Scientist: The target is UPF0235 protein EDC27_0643, from Syntrophobacteraceae: MIRHKRDGMELGPKDSSSFLRSHPEGVTVTVRVQPNARRTELAGVQQGALKIKVCAPPLEGAANRECVRFLADLAGTSKSRVRVLQGNKSRNKVILIRGTTAERLMAVFQTLGFGEGRHSPTSNGS

The starting design is an 89-residue minibinder: MEKVLKKIRKISVKKLRKIVKGPAMIQRVLASLVSLALAELEMNPGERKKAEKEHRKFLRKNLKLDKKKTRKAMKVAKKIRKKLEKALQ

Here is the predicted structure of the unmutated complex.
């Protein structure tokens, strides 16, 4: 079978996707958090991380709690299924969402317009 | 699948603009409805009924939709699931 050359935009159950990775309990999401936002929202995909603006001060507990709440809302699940695995004190975090799959969550993000894109998120001199 | 998801986004965003205000709220509601629709593809009717009951609670409690908006959002979720079913057949 000849697979069409990927356009780089295919939604799929790829465990090695840039910001989603399978985990025995569910899926991990690699995120980059921008605190002090007016409202919490997705802000793009950059360098293999899902960029999230959070409406919380840059205090470890506050930003973490808001990020957890936001991802739980997007996944349609409770906050108790979402926790920070790595990066508690960093803007670069790995977050576990239990009870879902990388395929399902990638489809959610792609429907929102976020996924592997062709655009360099930080193109020089544009 | 990517084309189907783009079509779902366009149609669903149009409908959701009549239900909730602002792009952030549309984003949150749409994400949750897509998540439900995808899960329902693997459920029998009894499981779907339970999942939909719980999702109505989620929309009311977590996303603060009133009863009328919740009913309308659930209709959008049903349409999303049907489009996904067709794309997978």
């Amino acid at each position: 079978m000849i697979r069409h050359k990927r356009d780089g935009m295919e939604l799929g159950p790829k465990d090695s996707s840039s910001f989603l990775r399978s985990h025995p309990e569910g899926v991990t999401v690699t995120v980059r958090v921008q605190p002090n936002a007016r409202r919490t929202e997705l802000a793009g995909v950059q360098q293999g991380a899902l960029k999230i603006k959070v409406c919380a001060p840059p205090l470890e507990g506050a930003a973490n709690r808001e990020c957890v709440r936001f991802l739980a809302d997007l996944a349609g699940t409770s906050k108790s299924r979402v926790r920070v695995l790595q990066g508690n004190k960093s803007r670069n975090k790995v977050i576990l969402i239990r009870g879902t799959t990388a395929e399902r969550l990638m489809a959610v993000f792609q429907t929102l317009g976020f996924g592997e894109g062709r655009h360099s998120p930080t193109s020089n001199g544009s | 699948m990517e084309k189907v998801l783009k079509k779902i986004r366009k149609i669903s965003v149009k409908k959701l603009r009549k239900i909730v205000k602002g792009p952030a709220m549309i984003q949150r509601v749409l994400a949750s409805l897509v998540s439900l629709a995808l899960a329902e593809l693997e459920m029998n009717p009894g499981e779907r009924k339970k999942a939909e009951k719980e999702h109505r609670k989620f929309l009311r409690k977590n996303l603060k939709l009133d009863k009328k908006k919740t009913r309308k959002a659930m209709k959008v979720a049903k349409k999303i699931r049907k489009k996904l079913e067709k794309a997978l057949q």

Where do they meet?

Colleague: Mainly on the target's helical stretches around F70, D73 and L74 and from R104 to L112, with strand residue L42 and nearby loops. The binder's second helix supplies most of the contacts. All structures and binding effects here are computed from models, not measured.

Scientist: The first step pairs L to I at position 5 with F to K at position 58. What happens?

Colleague: The binder's L5 rests on target A107, and its F58 on target D73 and G76. The pair is computed to be unfavorable. I5 also reaches target Q110 and T111, while K58 trades the ring's packing for a hydrogen bond to the G76 backbone. That trade may be the cost, but neither replacement is isolated.

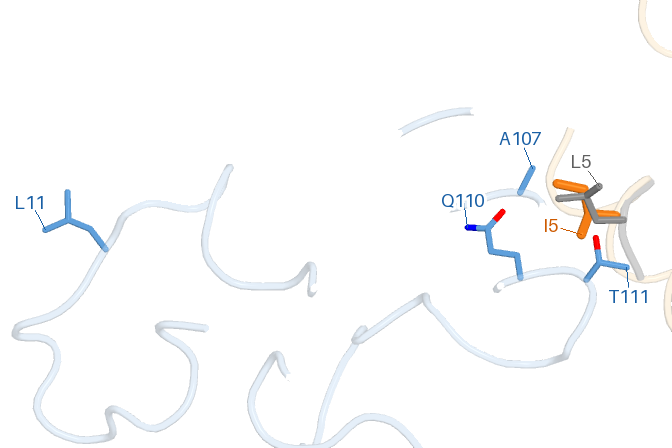
L to I at position 5 near target A107, Q110 and T111, with the old side chain gray, the new one orange and target residues blue. Here and below, any dashes link polar atoms that lie close in one sampled model; only those that persist from model to model count as bonds in the text.

Scientist: What about I to E at position 8 with A to M at position 31?

Colleague: I8 grazes target T111, and A31 sits against target L74 and L112. This step is computed to be strongly unfavorable, with no reliable pose. Methionine may be too large there, though the new charge could also matter.

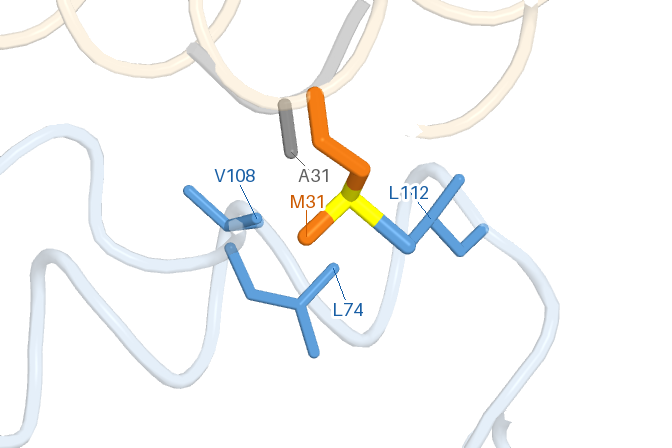
A to M at position 31, with target L74, V108 and L112.

Scientist: And A to M at position 31 with E to Q at position 2?

Colleague: E2 has no lasting contact with the target, unlike A31. Again the result is computed to be very unfavorable, and the binder's placement is uncertain. Suspicion falls on the shared methionine.

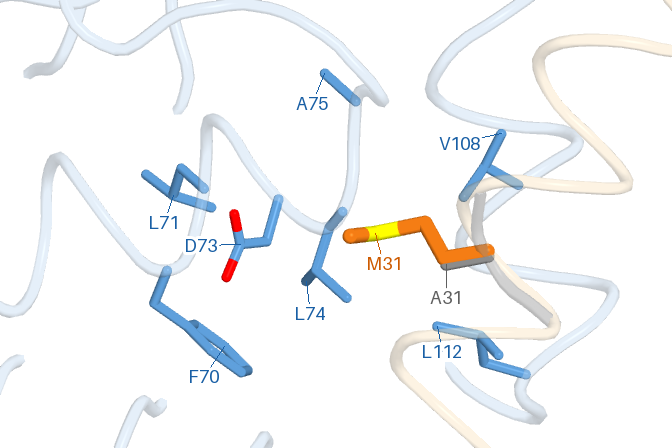
A to M at position 31, laid onto the earlier design's pose, near target L74, V108 and L112.

Scientist: How does R to I at position 9 fare alone?

Colleague: R9 lies against target T111 and L112 and hydrogen-bonds to the L112 backbone. Its replacement is computed to be highly unfavorable. No dependable pose emerges; perhaps short, branched isoleucine cannot cover the same surface.

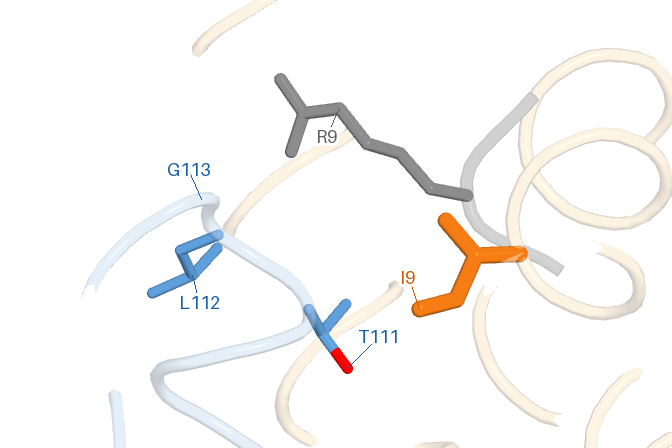
R to I at position 9, with target T111, L112 and G113.

Scientist: Take M to Y at position 1 with A to Y at position 31.

Colleague: M1 makes no regular contact, while A31 faces target L74 and L112. Together they are computed to be strongly unfavorable, leaving the pose unresolved. Crowding at position 31 is again plausible.

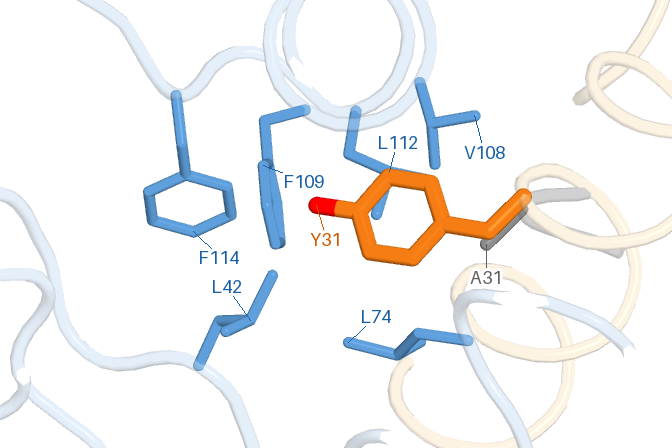
A to Y at position 31, laid onto the earlier design's pose, near target L74, V108 and L112.

Scientist: What of L to Y at position 5 with S to A at position 35?

Colleague: L5 touches target A107, and S35 hydrogen-bonds to the backbone of target A75. This combination is computed to be favorable and becomes the best design so far. Y5 spreads over target A107, Q110 and T111, A35 packs against A75, and binder I8 settles onto T111. A broad ring and a small, helix-friendly side chain could both help.

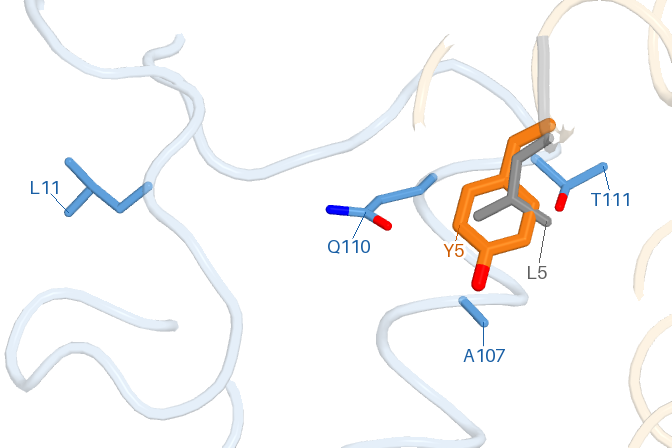
L to Y at position 5, with target A107, Q110 and T111.

Scientist: On that design, what does A to W at position 31 do?

Colleague: It replaces the methyl group facing target L74 and L112, and is computed to be very unfavorable. The model gives no trustworthy pose. With nothing else changed, this is more direct evidence that bulk does not fit here.

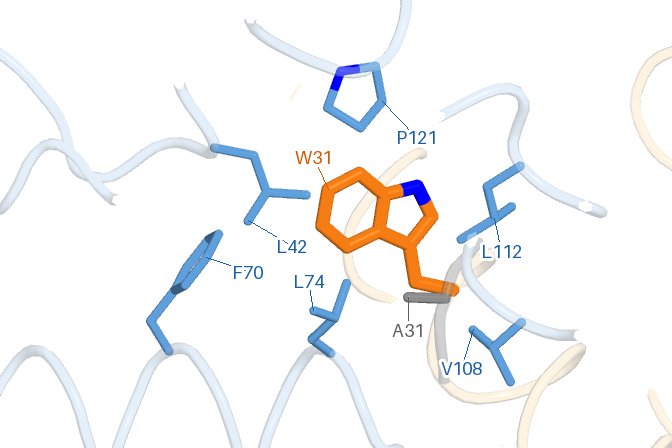
A to W at position 31, with target F70, L74, V108 and L112.

Scientist: Consider R to E at position 9 with L to Q at position 63.

Colleague: R9 contacts target T111 and L112, and L63 contacts target D73. The step is computed to be unfavorable by a wide margin. Without a credible pose, the effects of reversing a charge and losing a hydrophobic side chain cannot be separated.

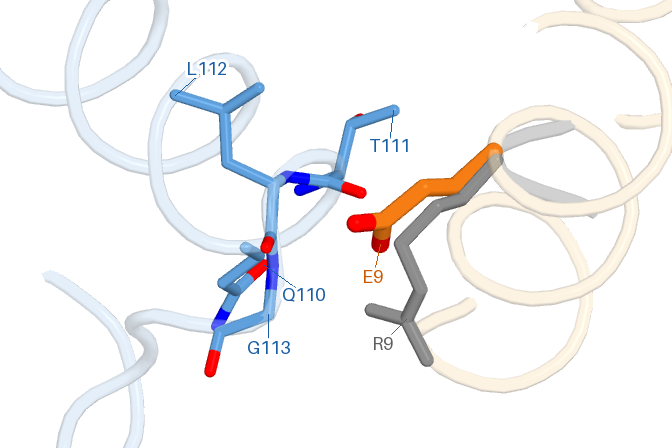
R to E at position 9, laid onto the earlier design's pose, near target T111 and L112.

Scientist: And R to Q at position 9?

Colleague: Giving up arginine's packing on target T111 and L112 this way is computed to be unfavorable. Q9 keeps only T111, and the binder's Y5 and I8 lose their contact with that residue. Reaching L112 may help seat the whole first helix.

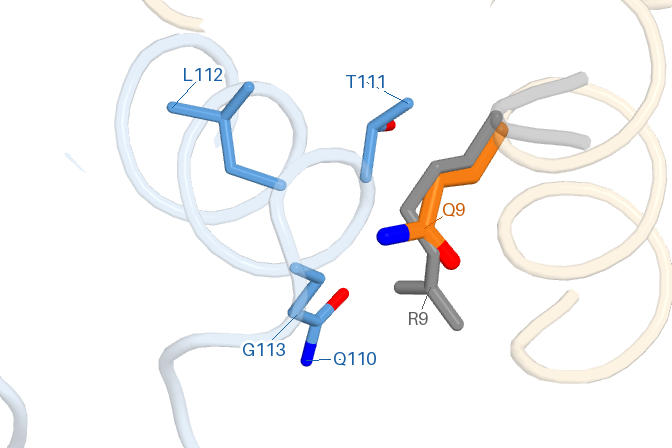
R to Q at position 9, with target T111 and L112.

Scientist: How about A to I at position 24 with E to D at position 42?

Colleague: A24 touches target R39, and the binder's E42 brushes target R104. These replacements are computed to be unfavorable. I24 still meets only R39, D42 has no stable contact, and binder Q27 loses its packing and hydrogen bond with target L42. Either replacement might shift the second helix.

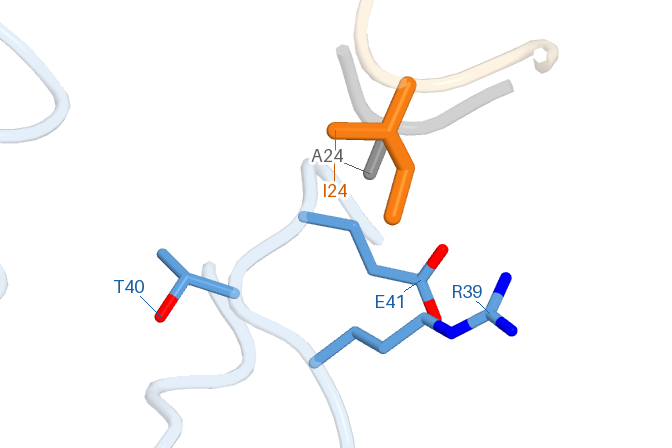
A to I at position 24, with target R39, T40 and E41.

Scientist: Suppose we combine Q to E at position 27 with A to S at position 35.

Colleague: Q27 packs against target L42 and L112 and hydrogen-bonds to the L42 backbone; A35 rests on target A75. The outcome is computed to be unfavorable. S35 keeps A75 and bonds to the backbone of target L74, but E27 merely skims L112. Glutamate lacks glutamine's hydrogen-bond donor, which may explain losing L42.

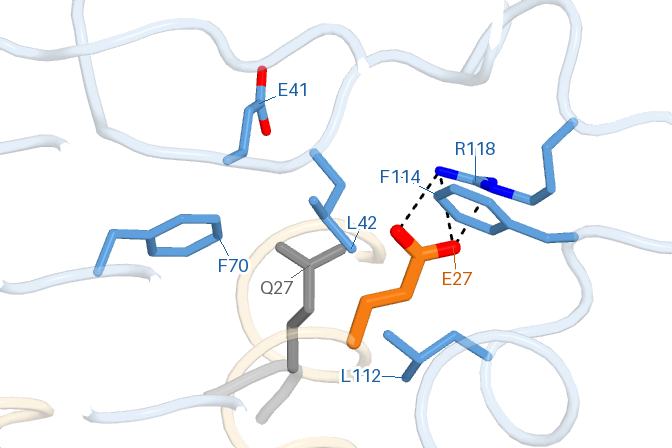
Q to E at position 27, with target E41, L42 and L112.

Scientist: What comes of R to Y at position 9 with A to E at position 24?

Colleague: Beforehand, R9 covers target T111 and L112, and A24 meets target R39. The pair is computed to be favorable, making it the best design so far. Y9 retains both contacts, so a positive charge seems unnecessary there. E24 packs against target R39 and T40 and forms a salt bridge with target R69, despite the like charge of target E66 nearby. That bridge may help, but the credit cannot be divided.

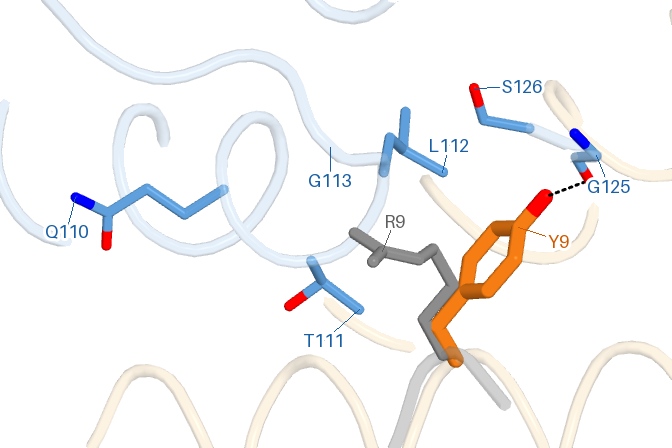
R to Y at position 9, with target T111, L112 and G113.

Scientist: And A to G at position 31?

Colleague: Removing the methyl group that touches target L74 and L112 is computed to be favorable, and this is now the best design so far. G31 hardly touches the target, but binder S32 gains a backbone-to-backbone hydrogen bond with target L74, and binder P23 reaches target R39. Glycine usually destabilizes helices, yet here it probably permits a closer approach, which fits the results with larger residues.

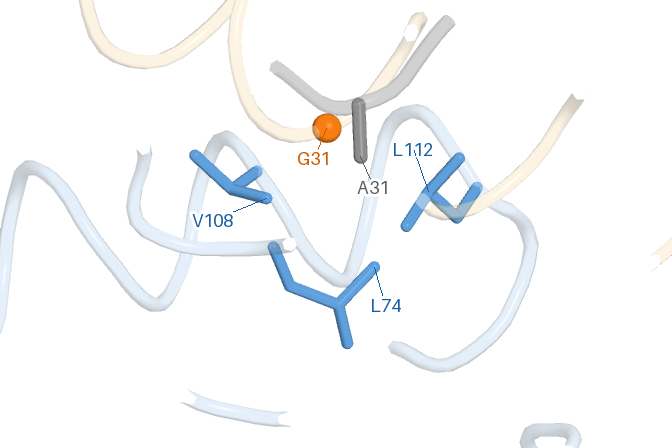
A to G at position 31, with target L74, V108 and L112.

Scientist: What does R to M at position 28 do?

Colleague: R28 packs against target F70 and D73 and forms a salt bridge with D73, although target R69 is close. The replacement is computed to be strongly unfavorable. M28 preserves the packing but cannot make the bridge, so the charge pair likely outweighs any repulsion from R69.

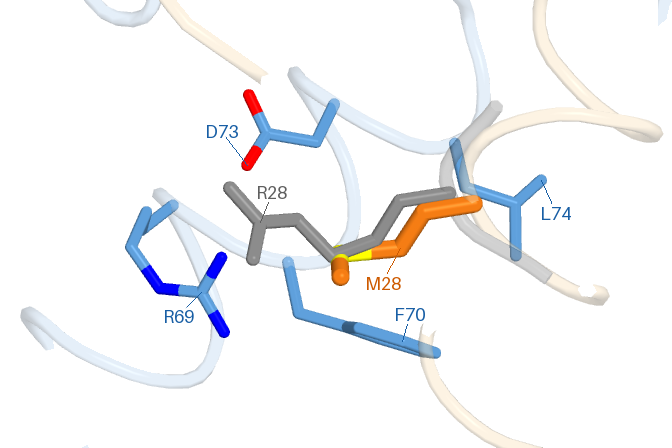
R to M at position 28, with target R69, F70 and D73.

Scientist: What about V to A at position 34?

Colleague: V34 lies on target V108 and T111. Trimming it is computed to be about neutral, and it is not carried forward. A34 keeps both contacts and binder L38 now reaches V108, perhaps compensating for the lost bulk.

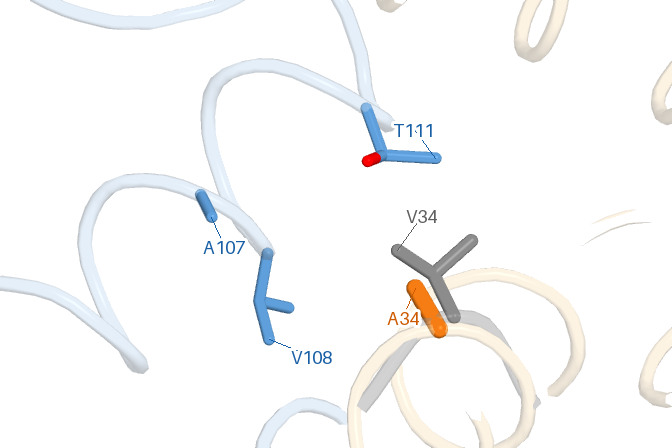
V to A at position 34, with target A107, V108 and T111.

Scientist: And L to R at position 41 with L to R at position 88?

Colleague: The binder's L41 only grazes target I2, and L88 has no consistent contact. This step is computed to be essentially neutral, so the best design so far stands. Neither arginine engages the target steadily, suggesting both positions are peripheral.

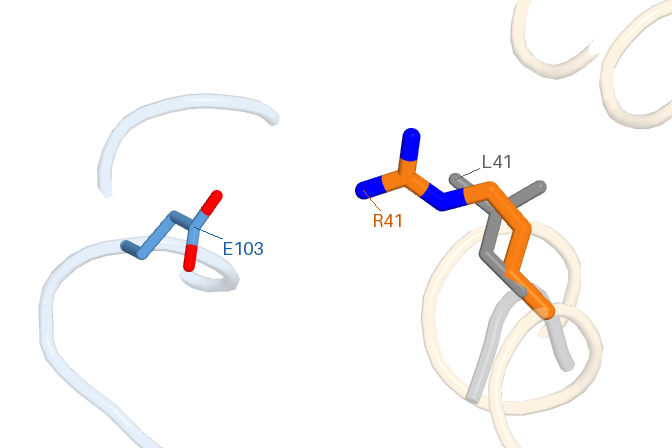
L to R at position 41, with target E103.

Scientist: How do Y to V at position 5 and V to T at position 34 fare?

Colleague: Y5 spans target A107, Q110 and T111, while V34 meets target V108 and T111. The combination is computed to be very unfavorable. V5 loses A107 and binder I8 loses T111; T34 keeps its contacts but brings a hydroxyl near nonpolar V108. Reduced coverage, added polarity or both could be responsible.

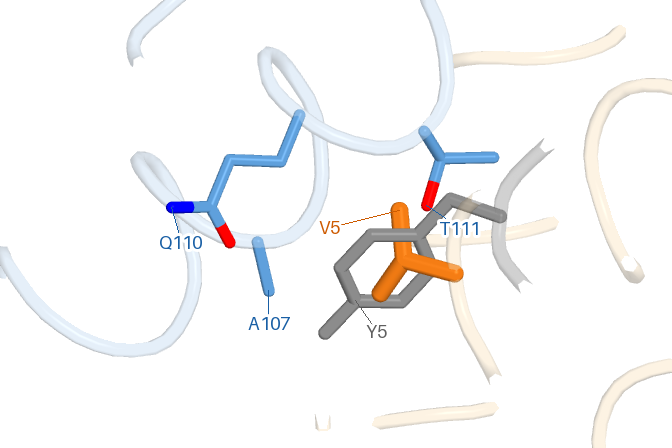
Y to V at position 5, with target A107, Q110 and T111.

Scientist: Which design is best overall?

Colleague: The one carrying Y5, Y9, E24, G31 and A35. Its interface is modelled with confidence, and it is predicted to bind far better than the start: MEKVYKKIYKISVKKLRKIVKGPEMIQRVLGSLVALALAELEMNPGERKKAEKEHRKFLRKNLKLDKKKTRKAMKVAKKIRKKLEKALQ

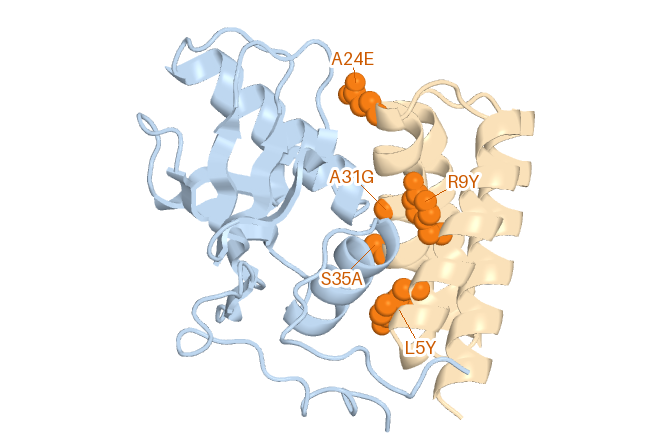
The whole final complex, with the target pale blue, the binder pale orange and side chains that differ from the start as orange spheres.

Scientist: So what does this target want from a binder?

Colleague: The predictions favor a close-fitting second helix, with glycine at binder position 31 near target L74 and small nonpolar residues at 34 and 35. They favor binder R28 pairing with target D73 and binder Q27 bonding to the backbone of target L42. On the first helix, tyrosines at 5 and 9 cover the target's A107, Q110, T111 and L112, and binder E24 adds a bridge to target R69. Binder F58 and L63 pack against target D73. Of these, the evidence for positions 5, 24, 27, 35, 58 and 63, and for tyrosine at 9, comes from paired replacements.

The predictions argue most clearly against bulk at position 31, losing the positive charge at 28, and side chains at 9 that fall short of target L112.